The target was a GFA family protein from Pseudomonadota.

Target sequence: MTLEGGCQCGAVRYRISGRPFHLTLCHCEICRRVSGAPAVAWFSVAVAAFSILQGSPQRYRSSETATRSFCANCGTQLTFKADDLDEIDVTTCSLDSPDPMPPEDQTFVRSRLGWFQGLDRLPEHDGARTTALVTTASAALSLRDGADSAPSSI

Starting antibody Fv, numbered sequentially along each chain: VH: QVQLVQSGAEVKKPGSSVKVSCKASGYTYDRQGISWVRQAPGQGLEYLGYILFNYDYTNYNDKFKGRVTITADKSTSTAYMELSSLRSEDTAVYYCARNTILLSGKIVQVWGQGTMVTVSS VL: DVVMTQSPLSLPVTLGQPASISCRSSQSLLDSLGYTQLYWFQQRPGQSPRRLIYKASTRDSGVPDRFSGSGSGTDFTLKISRVEAEDVGVYYCMQKVQENRTFGQGTKLEIK

All structures and effects on binding described here were computed rather than measured.

## Trial 1: heavy I107L

Heavy I107L, in CDR-H3, was predicted to boost binding and was carried forward. Isoleucine had rested against target Thr65, Ala82 and Asp83, whereas leucine lay against Asp83 and Leu85. Heavy Ile101 also reached target Leu85, and light Lys96 gained a hydrogen bond to the backbone of target Asp84. Leucine's different branching probably improved the fit.

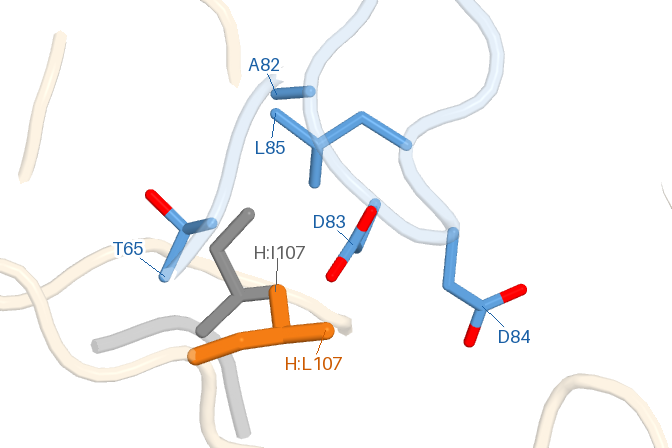
Heavy I107L near target Thr65, Asp83 and Leu85, with the old side chain gray, the new one orange and target residues blue. These views use one predicted model apiece and draw its polar contacts as dashes; the text goes by what most predictions agree on, which may be fewer bonds.

## Trial 2: heavy R31E + G105D

With heavy R31E + G105D, predicted binding was about the same, and neither replacement was kept. In CDR-H1, glutamate gave up arginine's salt bridges to target Glu87 and Asp89 and its hydrogen bond to His22. In CDR-H3, the new aspartate hydrogen-bonded to target Thr65, which glycine had only grazed. Gain and loss may have offset each other.

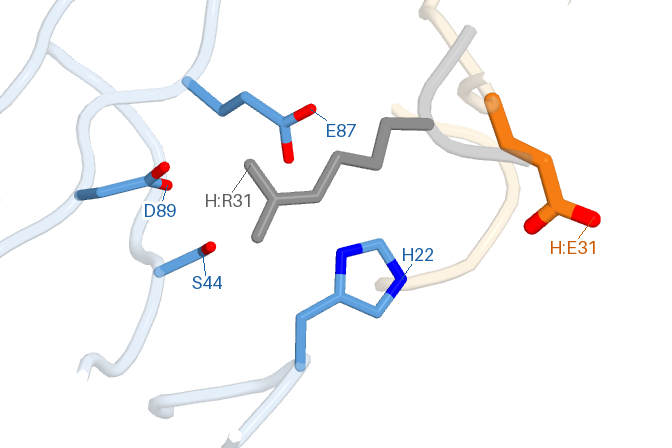
Heavy R31E beside target His22, Glu87 and Asp89.

## Trial 3: heavy Y55R + light L33G + light Y54D

Heavy Y55R + light L33G + light Y54D came out far behind in the prediction and was dropped. Heavy Tyr55 had covered target Phe21 and His22, light Leu33 had met Phe50 and Ile88, and light Tyr54 had leaned on Asp83. The variant could not be placed reliably, so lost packing was only a plausible cause.

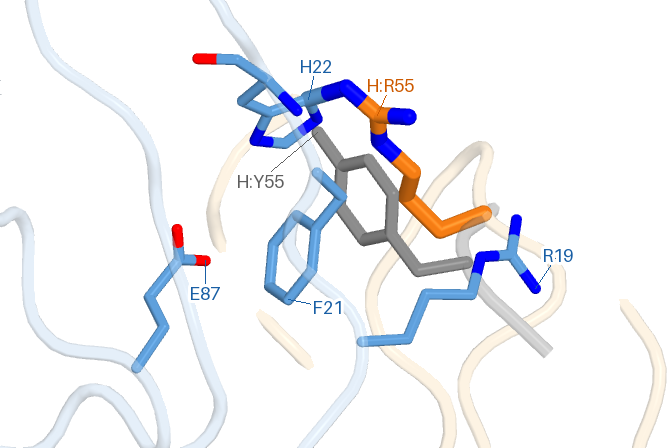
Heavy Y55R with target Arg19, Phe21 and His22.

## Trial 4: heavy N99S + heavy K106Q + light E99A

Heavy N99S + heavy K106Q + light E99A, all in the CDR3 loops, left the modelled interaction essentially unchanged and was set aside. Heavy Ser99, like the asparagine, hydrogen-bonded to target Asp84. Heavy position 106 had little contact before or after, and light Ala99 only brushed target Ala48, where glutamate had rested.

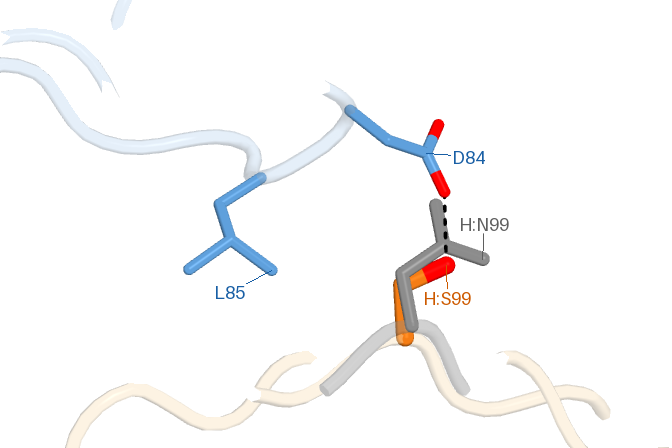
Heavy N99S next to target Asp84 and Leu85.

## Trial 5: light S32G

Light S32G made no appreciable difference to predicted binding and was not retained. Both residues at this CDR-L1 position merely skimmed target Ile52, suggesting that the serine side chain contributed little.

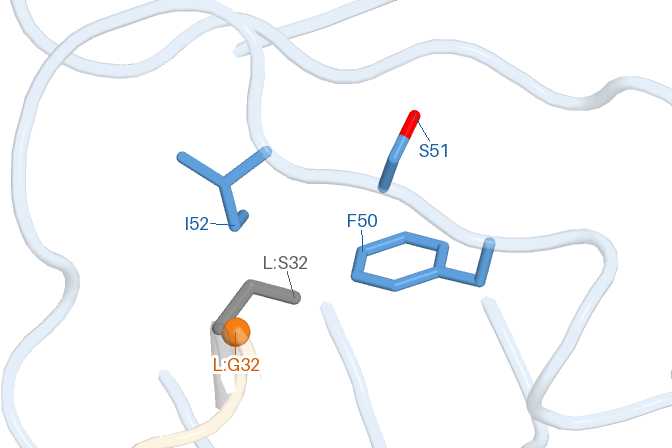
Light S32G near target Phe50, Ser51 and Ile52.

## Trial 6: heavy Q109F

The modelled interaction got stronger with heavy Q109F, which joined the best design so far. This CDR-H3 glutamine had made no lasting contact, and phenylalanine scarcely reached target Asp84. Elsewhere, heavy Asn99 gained contact with target Leu85 while heavy Tyr50 lost contact with Asp86. These shifts did not clearly explain the gain.

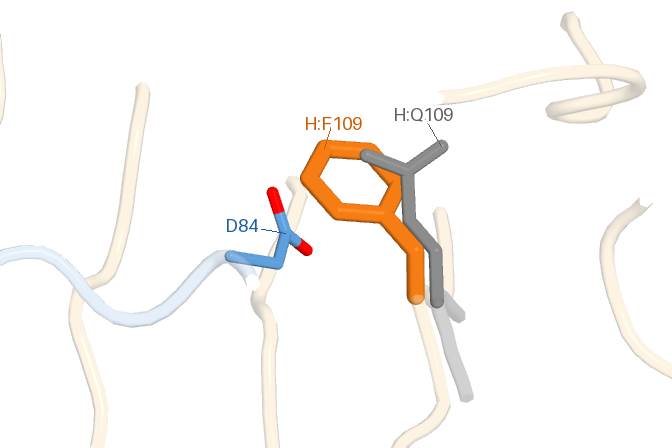
Heavy Q109F and target Asp84.

## Trial 7: heavy L52V + D56A + N99D

Heavy L52V + D56A + N99D was far less likely to bind, by the model, and was discarded. In CDR-H2, Leu52 had touched target Phe21, Ala46 and Asp86, and Asp56 had formed a salt bridge with target Arg19. No dependable structure emerged for the variant. Lost contacts, or repulsion between heavy Asp99 and target Asp84 and Asp86, could have been responsible.

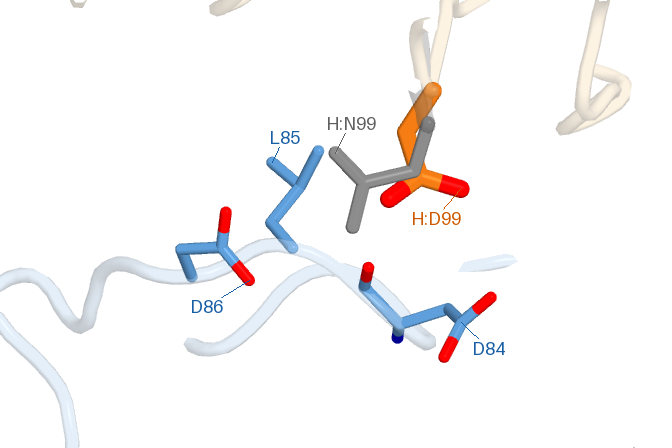
Heavy N99D with target Asp84, Leu85 and Asp86.

## Trial 8: heavy Y55P

Heavy Y55P, in CDR-H2, was predicted to diminish binding and was not kept. Proline touched target Arg19 and Phe21 but lost tyrosine's packing and hydrogen bond with His22. The site appeared to prefer an aromatic ring bearing a hydroxyl, although proline may also have strained the loop.

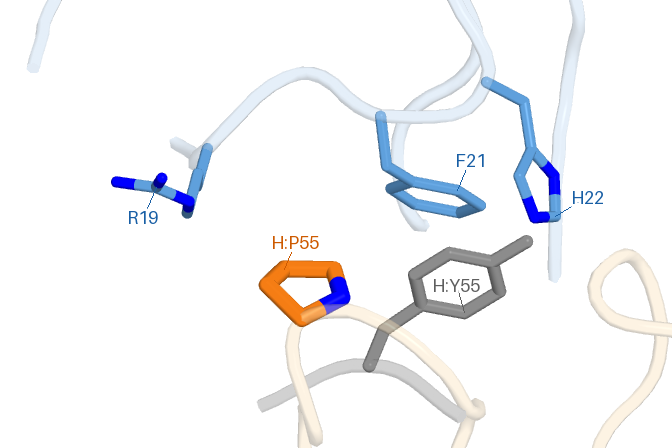
Heavy Y55P beside target Arg19, Phe21 and His22.

## Trial 9: heavy N99S

On its own, heavy N99S came out level in the prediction, leaving the best design so far unchanged. Asparagine had bonded to the backbone of target Asp84 and touched Leu85, while serine hydrogen-bonded to Asp84 and sat against it. Either small polar residue seemed adequate.

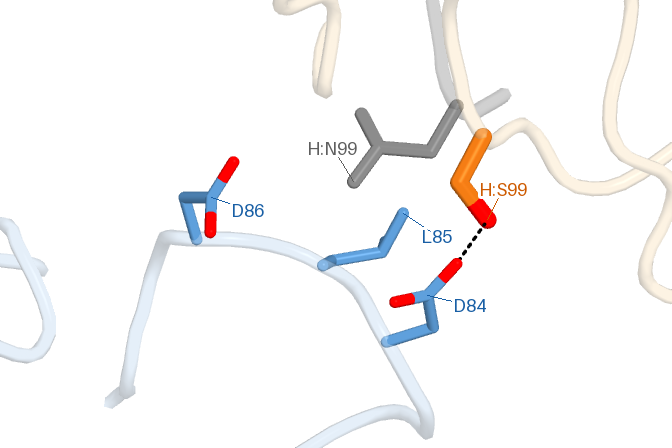
Heavy N99S near target Asp84, Leu85 and Asp86.

## Trial 10: heavy G33T + light L33N

Predicted binding was stronger with heavy G33T + light L33N, and both were carried forward. In CDR-H1, threonine supplied packing and a hydrogen bond to target Asp86, which glycine had hardly reached. Light Asn33 kept a backbone hydrogen bond to target Arg59 but lost leucine's contacts with Phe50 and Ile88. New contacts also linked heavy Tyr29, heavy Asp30 and light Tyr35 to target Phe108, His22 and Arg61, respectively. Neither replacement was tested alone, so the credit could not be assigned.

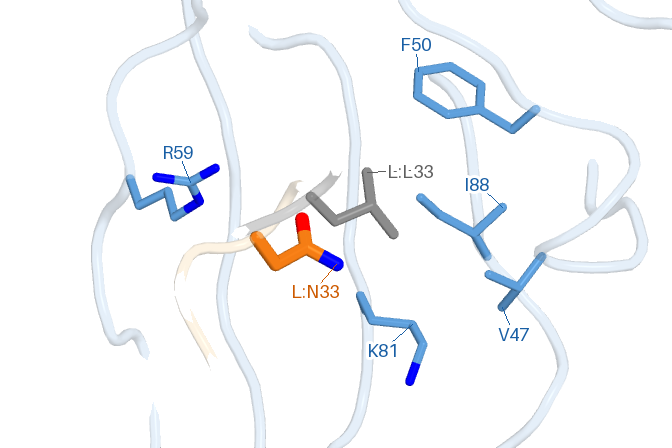
Light L33N with target Phe50, Arg59 and Ile88.

## Trial 11: light K55E

With light K55E, in CDR-L2, the modelled interaction got weaker, so lysine stayed. Its salt bridge to target Asp83 gave way to two neighbouring negative charges, and the peripheral contacts gained in the previous trial disappeared. These losses apparently outweighed both a new hydrogen bond to the backbone of target Asp84 and the removal of a positive charge near target Arg61.

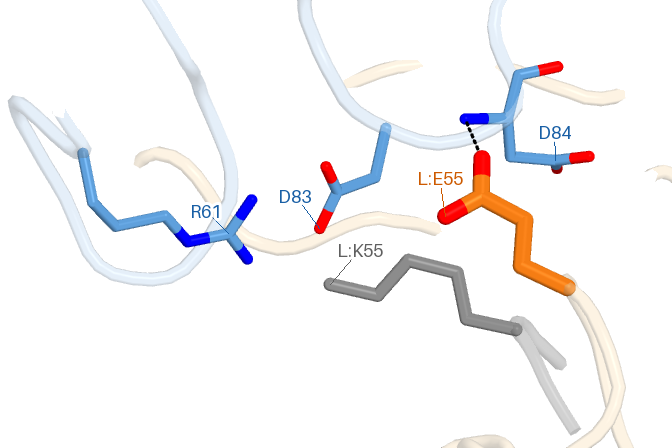
Light K55E among target Arg61, Asp83 and Asp84.

## Trial 12: light Y35D

Light Y35D was about as likely to bind, by the model, as the best design so far and was not adopted. This CDR-L1 position traded hydrogen bonds to target Arg61 and Thr67 for a salt bridge to Arg59, while placing a negative charge near Asp83. The exchange seemed roughly even.

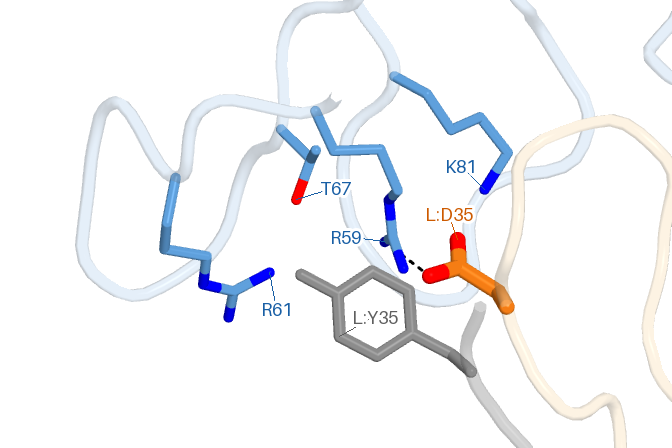
Light Y35D beside target Arg59, Arg61 and Thr67.

## Trial 13: heavy N99S + light N33F + light Y35D

Heavy N99S + light N33F + light Y35D came out ahead in the prediction, and all three were kept. Light Phe33 preserved the backbone bond to target Arg59 and, unlike asparagine, nestled among Val47, Phe50, Lys81 and Ile88. Heavy Ser99 again bonded to target Asp84, and light Asp35 paired with Arg59. Those two replacements had each been neutral alone, which pointed to the ring filling a largely nonpolar patch, though a joint effect remained possible.

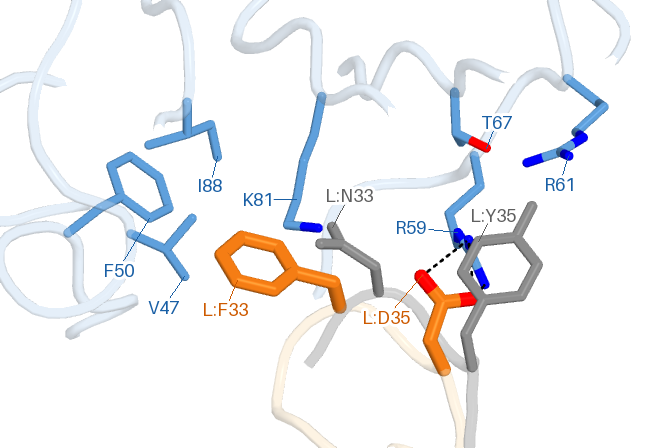
Light N33F + Y35D with target Val47, Phe50, Arg59, Lys81 and Ile88.

## Trial 14: heavy Y50K + heavy Y55E + light D35W

For heavy Y50K + heavy Y55E + light D35W, predicted binding was far weaker, and none was kept. Heavy Lys50 turned tyrosine's contact with target Asp86 into a salt bridge, and heavy Glu55 paired with target Arg19 but lost His22. Light Trp35 touched target Thr67 in place of the Arg59 salt bridge, and light Phe33 lost contact with Lys81. The new ion pairs apparently could not repay the losses, though no single replacement could be blamed.

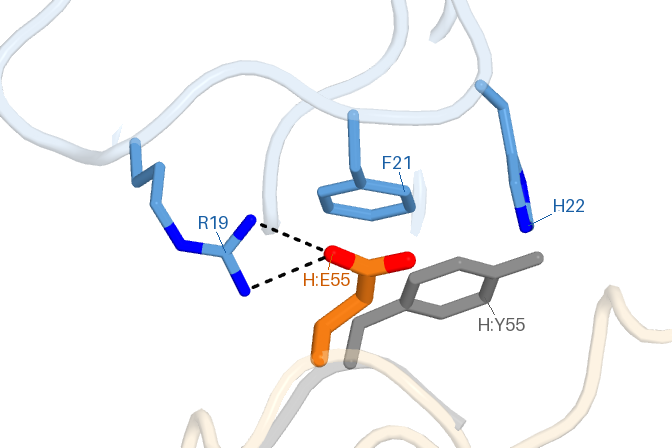
Heavy Y55E near target Arg19, Phe21 and His22.

## The final design and the target's preferences

The best design overall came from trial 13 and was far ahead of the start in the prediction. It carried heavy G33T + N99S + I107L + Q109F and light L33F + Y35D.

Final sequence: VH: QVQLVQSGAEVKKPGSSVKVSCKASGYTYDRQTISWVRQAPGQGLEYLGYILFNYDYTNYNDKFKGRVTITADKSTSTAYMELSSLRSEDTAVYYCARSTILLSGKLVFVWGQGTMVTVSS VL: DVVMTQSPLSLPVTLGQPASISCRSSQSLLDSFGDTQLYWFQQRPGQSPRRLIYKASTRDSGVPDRFSGSGSGTDFTLKISRVEAEDVGVYYCMQKVQENRTFGQGTKLEIK

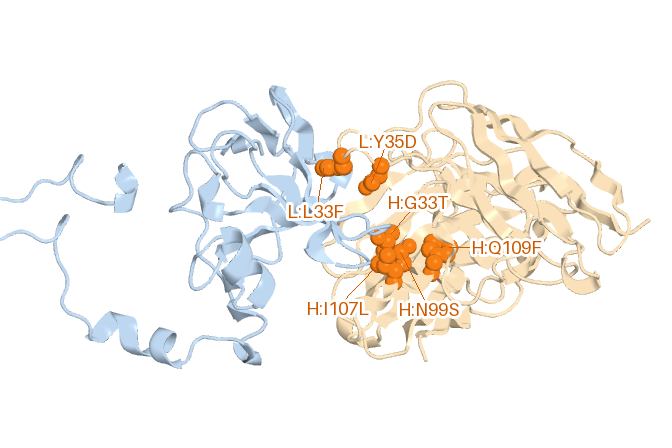
The final complex, with the target pale blue, the binder pale orange and side chains that differ from the start as orange spheres.

The predictions favored positive charges and hydrogen-bond donors around target Asp83, Asp84 and Asp86. Light Arg51, Lys55, Lys96 and Arg101 supplied the charges, and heavy Thr33, heavy Ser99 and light Tyr39 the donors.

Around this acidic stretch, they favored close-fitting nonpolar and aromatic side chains: leucine at heavy 107 against target Leu85, tyrosine at heavy 55 against Phe21 and His22, and probably phenylalanine at light 33 against Phe50 and Ile88. Phenylalanine was also preferred at heavy 109, for unclear reasons, while light 32 and 35 tolerated some change. The predictions argued against an acid at light 55, proline at heavy 55, and combinations that removed several packing side chains at once, even in return for salt bridges.